# A nanobody against the helical face of a DUF86 protein

The binding site on this bacterial DUF86 domain-containing protein mixes two kinds of chemistry. Its helices display leucine and isoleucine side chains among charged ones, with a loop alongside, so a binder must cover nonpolar surface while leaving the nearby charges either paired or in water. None of the binders described here has been made or assayed; their structures and binding effects are all predictions.

Target sequence: MLAPRDLQYLLDILISAKLALNYVSRSSWSSFVEDVQLQDSVIRRLEVIGEAERRLSERTRVSLSRIPFIMMRNRIIHEYDKIVLEVVWDTVQQDLPTLVESLEKVLPAQEPEEQSYY

Starting nanobody: QLQLVESGGGLVQAGGSLRLSCTASGRPELIGWFRQGPGKEREFVALIFVPLGDTYYADSVKGRFTISRDNAKNTLYLQMNSLKSEDTAVYYCAAPDDDGAALADVKYWGKGTRVTVSS

Predicted structure:
């Protein structure tokens, strides 16, 4: 059974991961590097994910230990007070899809009346 | 600055229905409902993720409450059916700040609308 605030933290992780994926869904690496506004939006989503992961209770972390949380990799994007855009991009492309898939098994959404796939 | 205005609260008998409305001055991607019962902490009720239309509910309201929105009017609804005395609370429309778009850090709250369920 989840602590009352852990549900909100898990939803923040899931929704921010979906937002980041949506933001870059039509971007290439080269267009991402040239778009500071997009970069800032994605970085903000990763920061929300990292903070929410950190706030999860120990009990929830243990019960969900198989969820591929990104907290370790998220810290690397801020190495030496500098954003490493390759790590940001790779985290979104390689890690977030698996995180979303895993979290949706724990937090299933009620699907919309009409099916929408992206 | 996002403004949220709730309406539709009132007194209803147990087993009855009520529909709450929330008008937003902007178009937040994440918006939902919270409630606070007497002497209790504010708790999550329902959420809609606007880009995909996905909805999420607290376990206590699943199957009884339905969140929806009218895109043309930029209005969020909460249809509450099979109401119980435990549903008595002030209901708040809520959205996070654009910068911190997180349920843990909701910045914009409406003033609330009171729902009282009598037995």
């Amino acid at each position: 059974m989840l602590a009352p605030r852990d549900l909100q933290y898990l939803l923040d992780i899931l929704i921010s991961a979906k937002l980041a994926l949506n933001y870059v869904s039509r971007s290439s690496w080269s267009s991402f590097v040239e778009d500071v506004q997009l970069q800032d939006s994605v970085i903000r989503r990763l920061e929300v994910i990292g903070e929410a992961e950190r706030r999860l209770s120990e009990r929830t972390r243990v019960s969900l230990s198989r969820i591929p949380f990104i907290m370790m990799r998220n810290r690397i994007i801020h190495e030496y007070d500098k954003i490493v855009l390759e790590v940001v991009w790779d985290t979104v492309q390689q890690d977030l899809p698996t995180l979303v898939e895993s979290l949706e098994k724990v937090l299933p959404a009620q699907e919309p009346e009409e099916q929408s796939y992206y | 600055q996002l403004q949220l205005v709730e309406s539709g609260g009132g007194l209803v008998q147990a087993g009855g229905s009520l529909r709450l409305s929330c008008t937003a001055s902007g178009r937040p991607e994440l918006i939902g409902w919270f409630r606070q019962g007497p002497g209790k902490e504010r708790e999550f009720v329902a959420l809609i993720f606007v880009p995909l239309g996905d909805t999420y509910y607290a376990d206590s309201v699943k199957g009884r409450f339905t969140i929806s929105r009218d895109n043309a009017k930029n209005t969020l609804y909460l249809q509450m059916n099979s109401l119980k005395s435990e549903d008595t609370a002030v209901y708040y429309c809520a959205a996070p700040d654009d910068d911190g778009a997180a349920l843990a850090d909701v910045k914009y709250w409406g003033k609330g609308t009171r729902v009282t369920v009598s037995s």

Residues are numbered sequentially along each chain, without an antibody scheme. Each candidate is made from and compared with the current lead, the best design so far.

## Around the target's Leu11 and Lys18

The first candidate changes the binder's aspartate 54 to serine. The aspartate forms a salt bridge with the target's Lys18, rests against Ala109 and lies near the like charge of Glu104. Predicted affinity is about the same, and the starting design remains the current lead. Serine only grazes Lys18 and the target's loop. Relief from charge repulsion may offset the lost salt bridge.

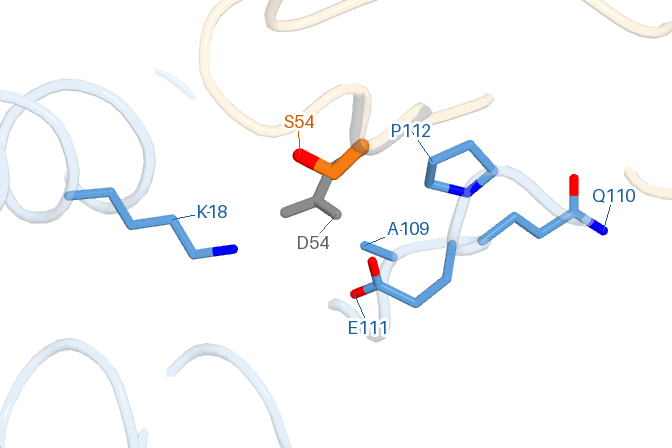
Aspartate 54 to serine, with the old side chain in gray, the new one in orange and target residues, including Lys18, Ala109 and Gln110, in blue. Dashes in these pictures mark polar contacts in a single prediction; only those that persist from model to model count as bonds in the text.

The next swap is leucine 103 to arginine. The leucine lies against the target's Leu11, while its backbone hydrogen-bonds to Asp12. The result is a large predicted loss. No reliable bound arrangement emerges, but a long, charged side chain plausibly suits Leu11 poorly, even with an acid nearby.

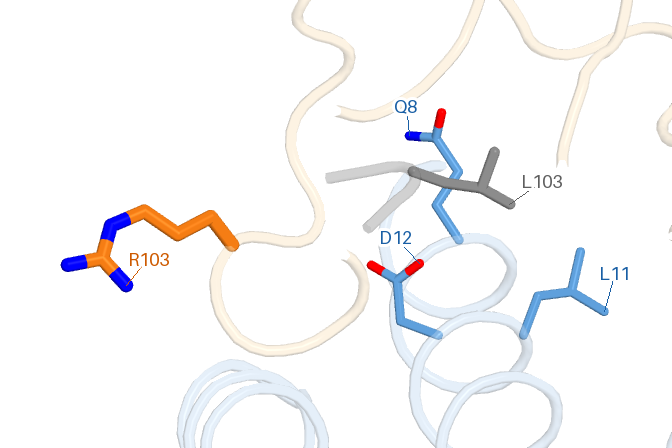
Leucine 103 to arginine, overlaid on the earlier design's pose, with target Gln8, Leu11 and Asp12.

Changing glutamate 29 to aspartate shortens a side chain that just brushes the target's Leu19 and Tyr23. The modelled interaction is essentially unchanged, and the swap is not kept. Aspartate still skims Leu19, and such marginal contact probably contributes little with either acid.

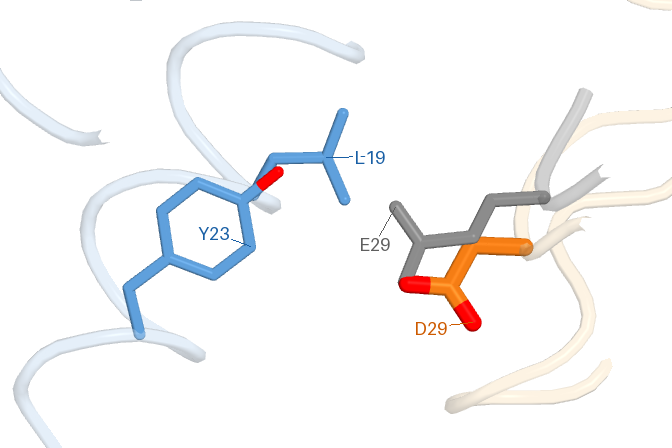
Glutamate 29 to aspartate, near target Leu19 and Tyr23.

One candidate combines aspartate 98 to tryptophan, glycine 100 to tryptophan and leucine 103 to alanine. The aspartate has no persistent partner, the glycine lightly meets the target's Arg44, Arg45 and Val48, and the leucine covers Leu11. Together the swaps are predicted to weaken binding greatly. The binder's placement becomes uncertain. Crowding by two large rings or loss of the leucine's packing could be responsible, but the effects cannot be separated.

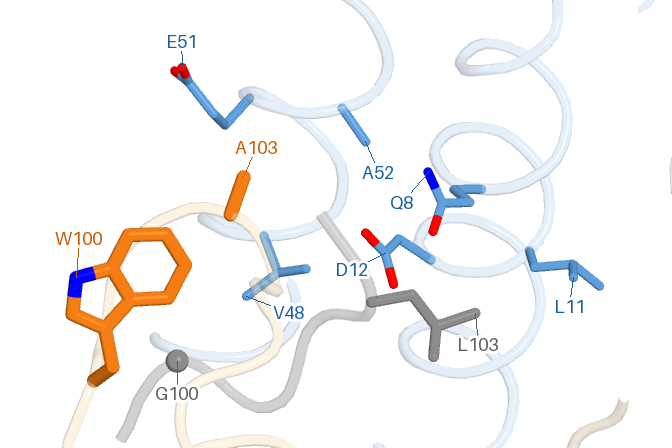
Glycine 100 to tryptophan and leucine 103 to alanine, overlaid on the earlier pose, with target residues including Leu11, Asp12 and Val48.

## Between the target's helix and its loop

Aspartate 54 to valine comes paired with tyrosine 56 to glutamate. Both original residues bond to the target's Lys18, and the tyrosine also nestles among Leu11, Leu14, Ile15 and Ala109. Predicted affinity is far lower. There is no dependable model of the new contacts. Putting a carboxylate in the ring's nonpolar surroundings is a likely cost, although valine may contribute.

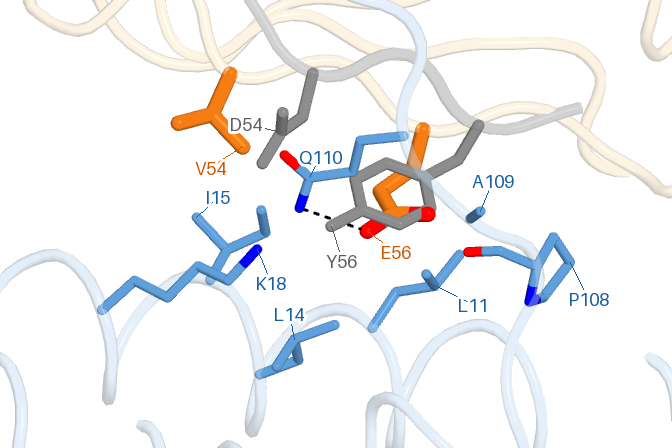
Tyrosine 56 to glutamate and aspartate 54 to valine, with target residues including Leu11, Leu14, Ile15 and Lys18.

Aspartate 54 to tyrosine, made alone, again replaces the salt-bridge partner of the target's Lys18. This candidate is predicted to bind more weakly, and its position on the target is unresolved. Since serine gives up the same charge without penalty, the ring's bulk is the more likely difficulty.

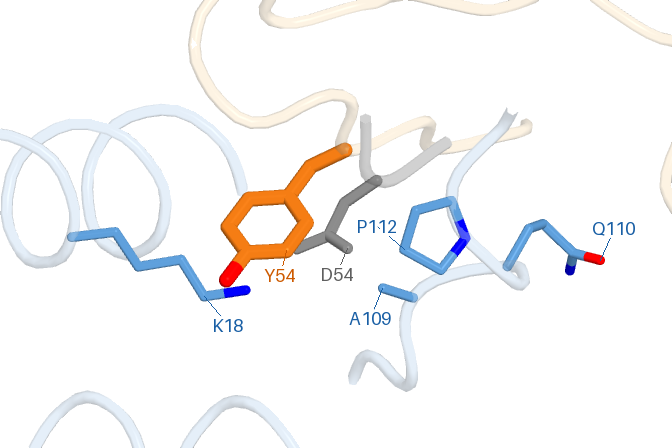
Aspartate 54 to tyrosine, beside target Lys18, Ala109, Gln110 and Pro112.

Another pairing is glutamate 29 to tyrosine with tyrosine 56 to phenylalanine. The glutamate sits at the fringe by the target's Leu19 and Tyr23, while the original tyrosine combines nonpolar packing with a hydrogen bond to Lys18. The modelled interaction gets weaker, with no trustworthy geometry to inspect. Phenylalanine lacks the hydroxyl for that bond, which may matter, but the new ring at position 29 could also be at fault.

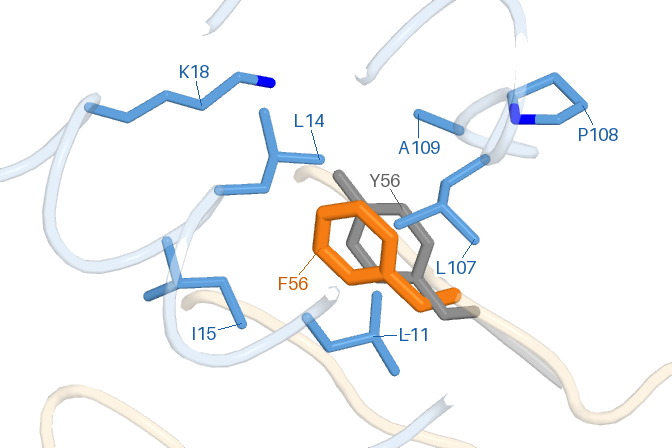
Tyrosine 56 to phenylalanine, among target residues including Leu11, Leu14, Ile15, Lys18 and Ala109.

## The target's arginine pair and Asp12

The swap of aspartate 99 to glutamate lengthens an acid in glancing contact with the target's Arg44 and Arg45. Predicted binding holds level, so the current lead stays. The glutamate hydrogen-bonds to Arg44 through its backbone, but the longer side chain finds no salt bridge, which may be why little changes.

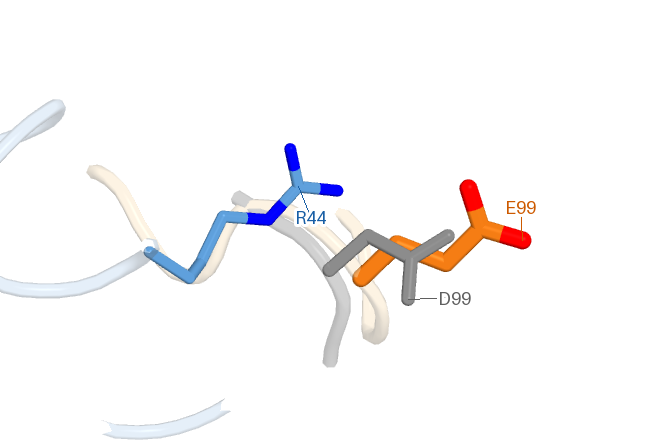
Aspartate 99 to glutamate, with target Arg44.

Leucine 30 to tryptophan, tyrosine 56 to methionine and alanine 101 to tryptophan arrive together. The leucine touches the target's Ile15, the tyrosine spans the patch from Leu11 to Lys18, and the alanine's backbone bonds to Arg45. A large predicted loss follows. The complex cannot be modelled with confidence, so added bulk and removal of the tyrosine ring both remain possible causes.

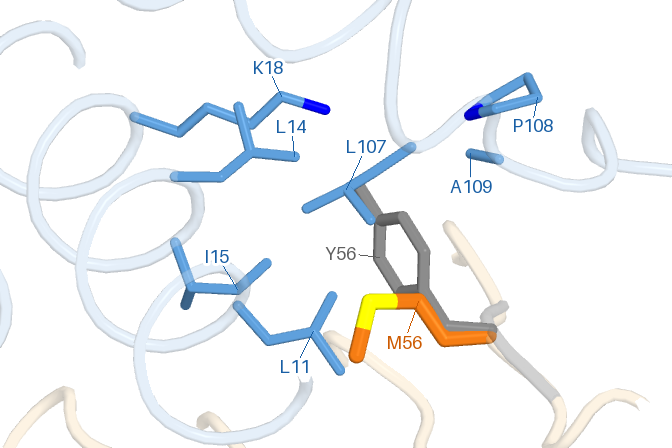
Tyrosine 56 to methionine, overlaid on the earlier pose, with target residues including Leu11, Leu14, Ile15 and Lys18.

The next candidate takes glycine 100 to asparagine and alanine 104 to serine. The glycine lies loosely by the target's arginine pair, while the alanine contacts Tyr9 and bonds through its backbone to Asp12. The combination is predicted to strengthen binding and becomes the current lead.

Serine keeps the alanine's contacts and adds a side-chain hydrogen bond to Asp12, whose carboxylate is a natural partner for a hydroxyl. The asparagine's backbone bonds to Arg45. Meanwhile, the binder's Ala101 loses its bond to Arg45, and its Thr55 loses a side-chain bond to the target's Gln110. The serine hydroxyl is an attractive explanation, though neither swap is examined alone.

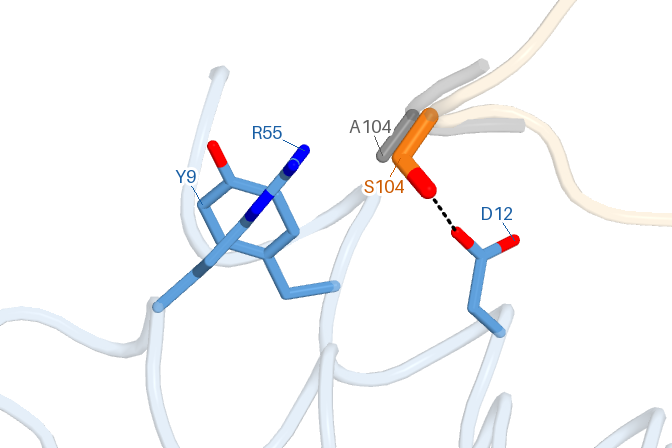
Alanine 104 to serine, with target Tyr9, Asp12 and Arg55.

On this background comes leucine 103 to isoleucine. The leucine now contacts the target's Gln8 as well as Leu11, with its backbone bonded to Asp12. Predicted affinity is higher, and the swap is carried forward. Isoleucine retains Gln8 and the backbone bond but no longer presses against Leu11, so the contacts do not explain the gain. Branching closer to the backbone might steady the binder's loop.

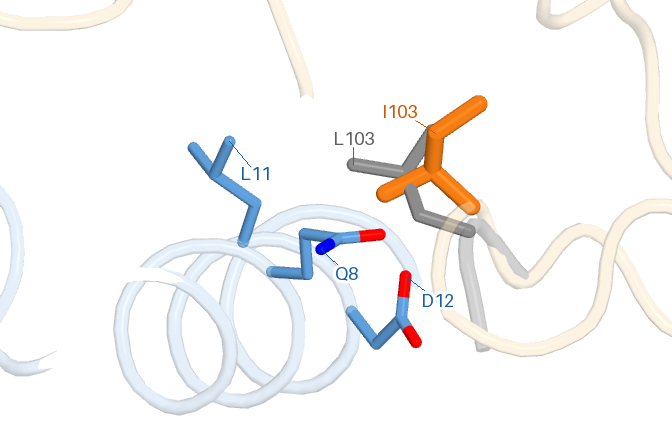
Leucine 103 to isoleucine, beside target Gln8, Leu11 and Asp12.

## From the target's Ile15 across to Val48

Leucine 30 to arginine is combined with aspartate 99 to alanine. In the current lead, the leucine rests on the target's Ile15 and the aspartate's backbone bonds to Arg45. The modelled interaction gets much weaker, and no clear binding mode remains. A charge against Ile15 may be costly, as may making the binder more positive near the target's arginines.

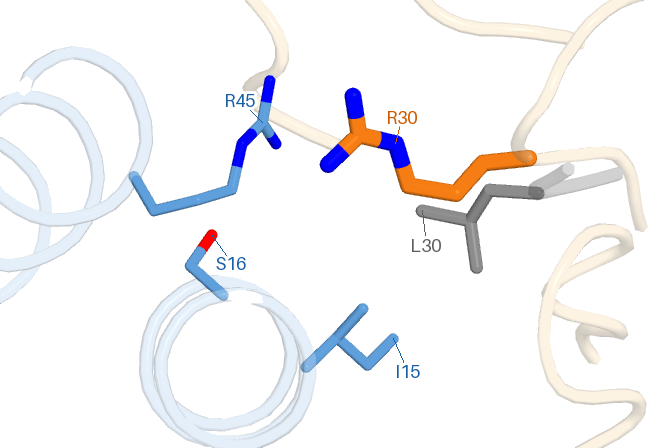
Leucine 30 to arginine, with target Ile15, Ser16 and Arg45.

Another candidate changes phenylalanine 49 to leucine, alanine 101 to leucine and alanine 102 to valine. The phenylalanine covers the target's Ile15 and Leu19. The binder's Ala101 only skirts Asp12, Ser16, Leu19 and Arg45 on the target, and its Ala102 sits against Asp12. This candidate is predicted to bind more tightly and takes over as the current lead.

The binder's Leu49 keeps the ring's partners, its Leu101 lies along the target's Arg45, and its Val102 meets Val48, although its Asn100 loses a hydrogen bond to Arg44. Larger aliphatic groups plausibly fit better against valine and the hydrocarbon stem of arginine, but the gain can be assigned only to the three swaps together.

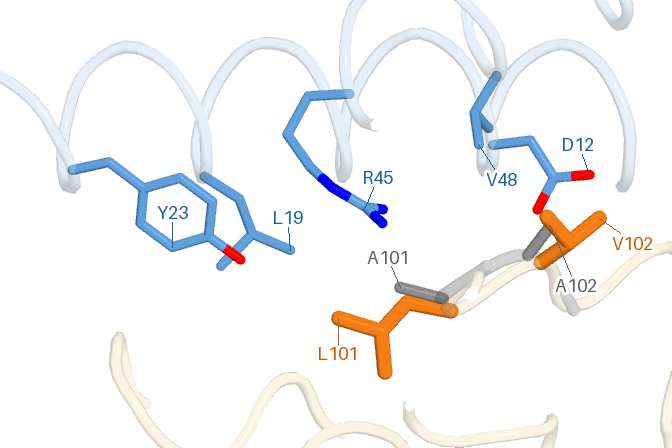
Alanine 101 to leucine and alanine 102 to valine, with target Asp12, Leu19, Tyr23, Arg45 and Val48.

## The edges at the target's Gln110, Tyr9 and Arg45

Threonine 55 to glutamine alters a residue joined to the target's Gln110 by a hydrogen bond between backbones. There is no appreciable predicted gain or loss, and threonine stays. Glutamine preserves the bond and reaches the target's Pro112, a contact that seems to add little.

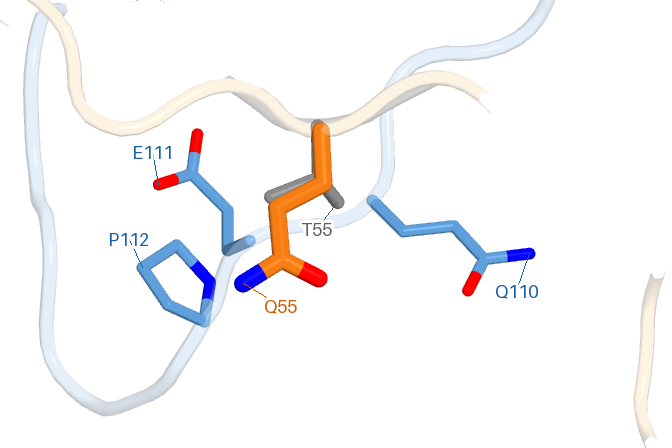
Threonine 55 to glutamine, along target Gln110, Glu111 and Pro112.

Leucine 47 to phenylalanine, threonine 55 to aspartate and serine 104 to isoleucine are then made together. The leucine scarcely reaches the target's Ile15, the threonine pairs with Gln110, and the serine contacts Gln8 and Tyr9 while bonding to Asp12. Predicted affinity is lower.

The phenylalanine finds no lasting partner, the aspartate loses the backbone pairing, and the isoleucine keeps serine's packing and backbone bond but cannot replace its hydroxyl. The binder's Tyr56 also lets go of the target's Leu14 and Lys18, and its Phe44 leaves Leu7. New contacts from the binder's Asn100 to Arg44 and Ile103 to Ile15 apparently fail to compensate for these scattered losses.

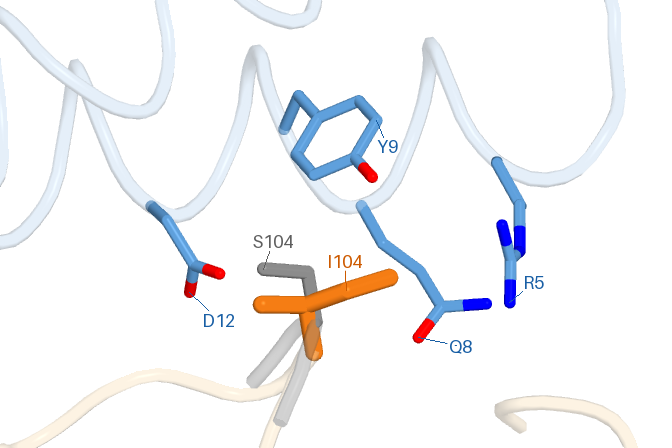
Serine 104 to isoleucine, with target Arg5, Gln8, Tyr9 and Asp12.

Asparagine 100 to leucine replaces a residue whose backbone bonds to the target's Arg45. The modelled interaction is about as strong as before, and asparagine is retained. Leucine makes the same bond, suggesting that the amide side chain is dispensable.

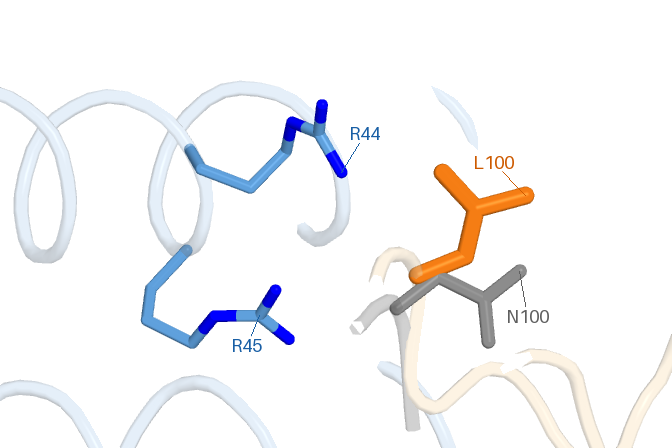
Asparagine 100 to leucine, beside target Arg44 and Arg45.

## The interface as a whole

The best design carries six swaps: phenylalanine 49 to leucine, glycine 100 to asparagine, alanine 101 to leucine, alanine 102 to valine, leucine 103 to isoleucine and alanine 104 to serine. It is predicted to bind far more tightly than the starting nanobody, and its interface is modelled with confidence.

Final nanobody: QLQLVESGGGLVQAGGSLRLSCTASGRPELIGWFRQGPGKEREFVALILVPLGDTYYADSVKGRFTISRDNAKNTLYLQMNSLKSEDTAVYYCAAPDDDNLVISDVKYWGKGTRVTVSS

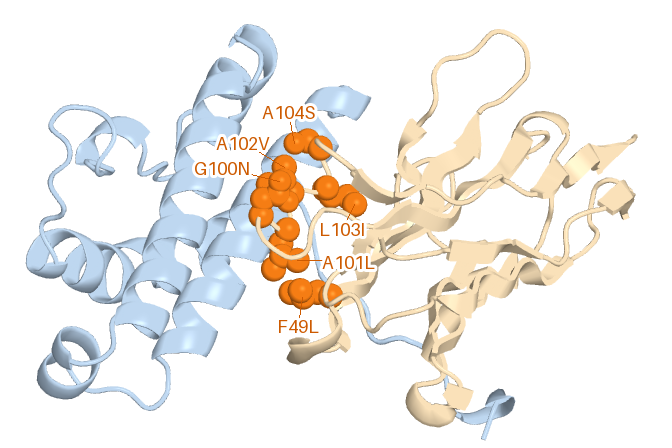
The whole final complex, with the target in pale blue, the binder in pale orange and side chains that differ from the start as orange spheres.

The predictions favor nonpolar cover for the target's helix from Leu7 to Leu19, supplied here by the binder's Leu30, Phe34, Phe44, Leu49 and Tyr56. Tyrosine appears well suited to position 56 because it both covers hydrocarbon and bonds to the target's Lys18. Every candidate replacing it shows a predicted loss, though each carries other swaps too.

In the binder's loop from 100 to 104, the favored pattern is medium-sized aliphatic side chains at 101 and 102, isoleucine at 103 and a small hydroxyl at 104 facing the target's Asp12. Positions 55 and 100 bond through their backbones and allow some variety, while position 54 accepts aspartate or serine.

The predictions argue against arginine at 103 and tyrosine at 54. Less certainly, since the evidence comes from combined swaps, they also disfavor charges at 30 or 56, multiple tryptophans along the interface, and changes that break the backbone pairing with the target's Gln110.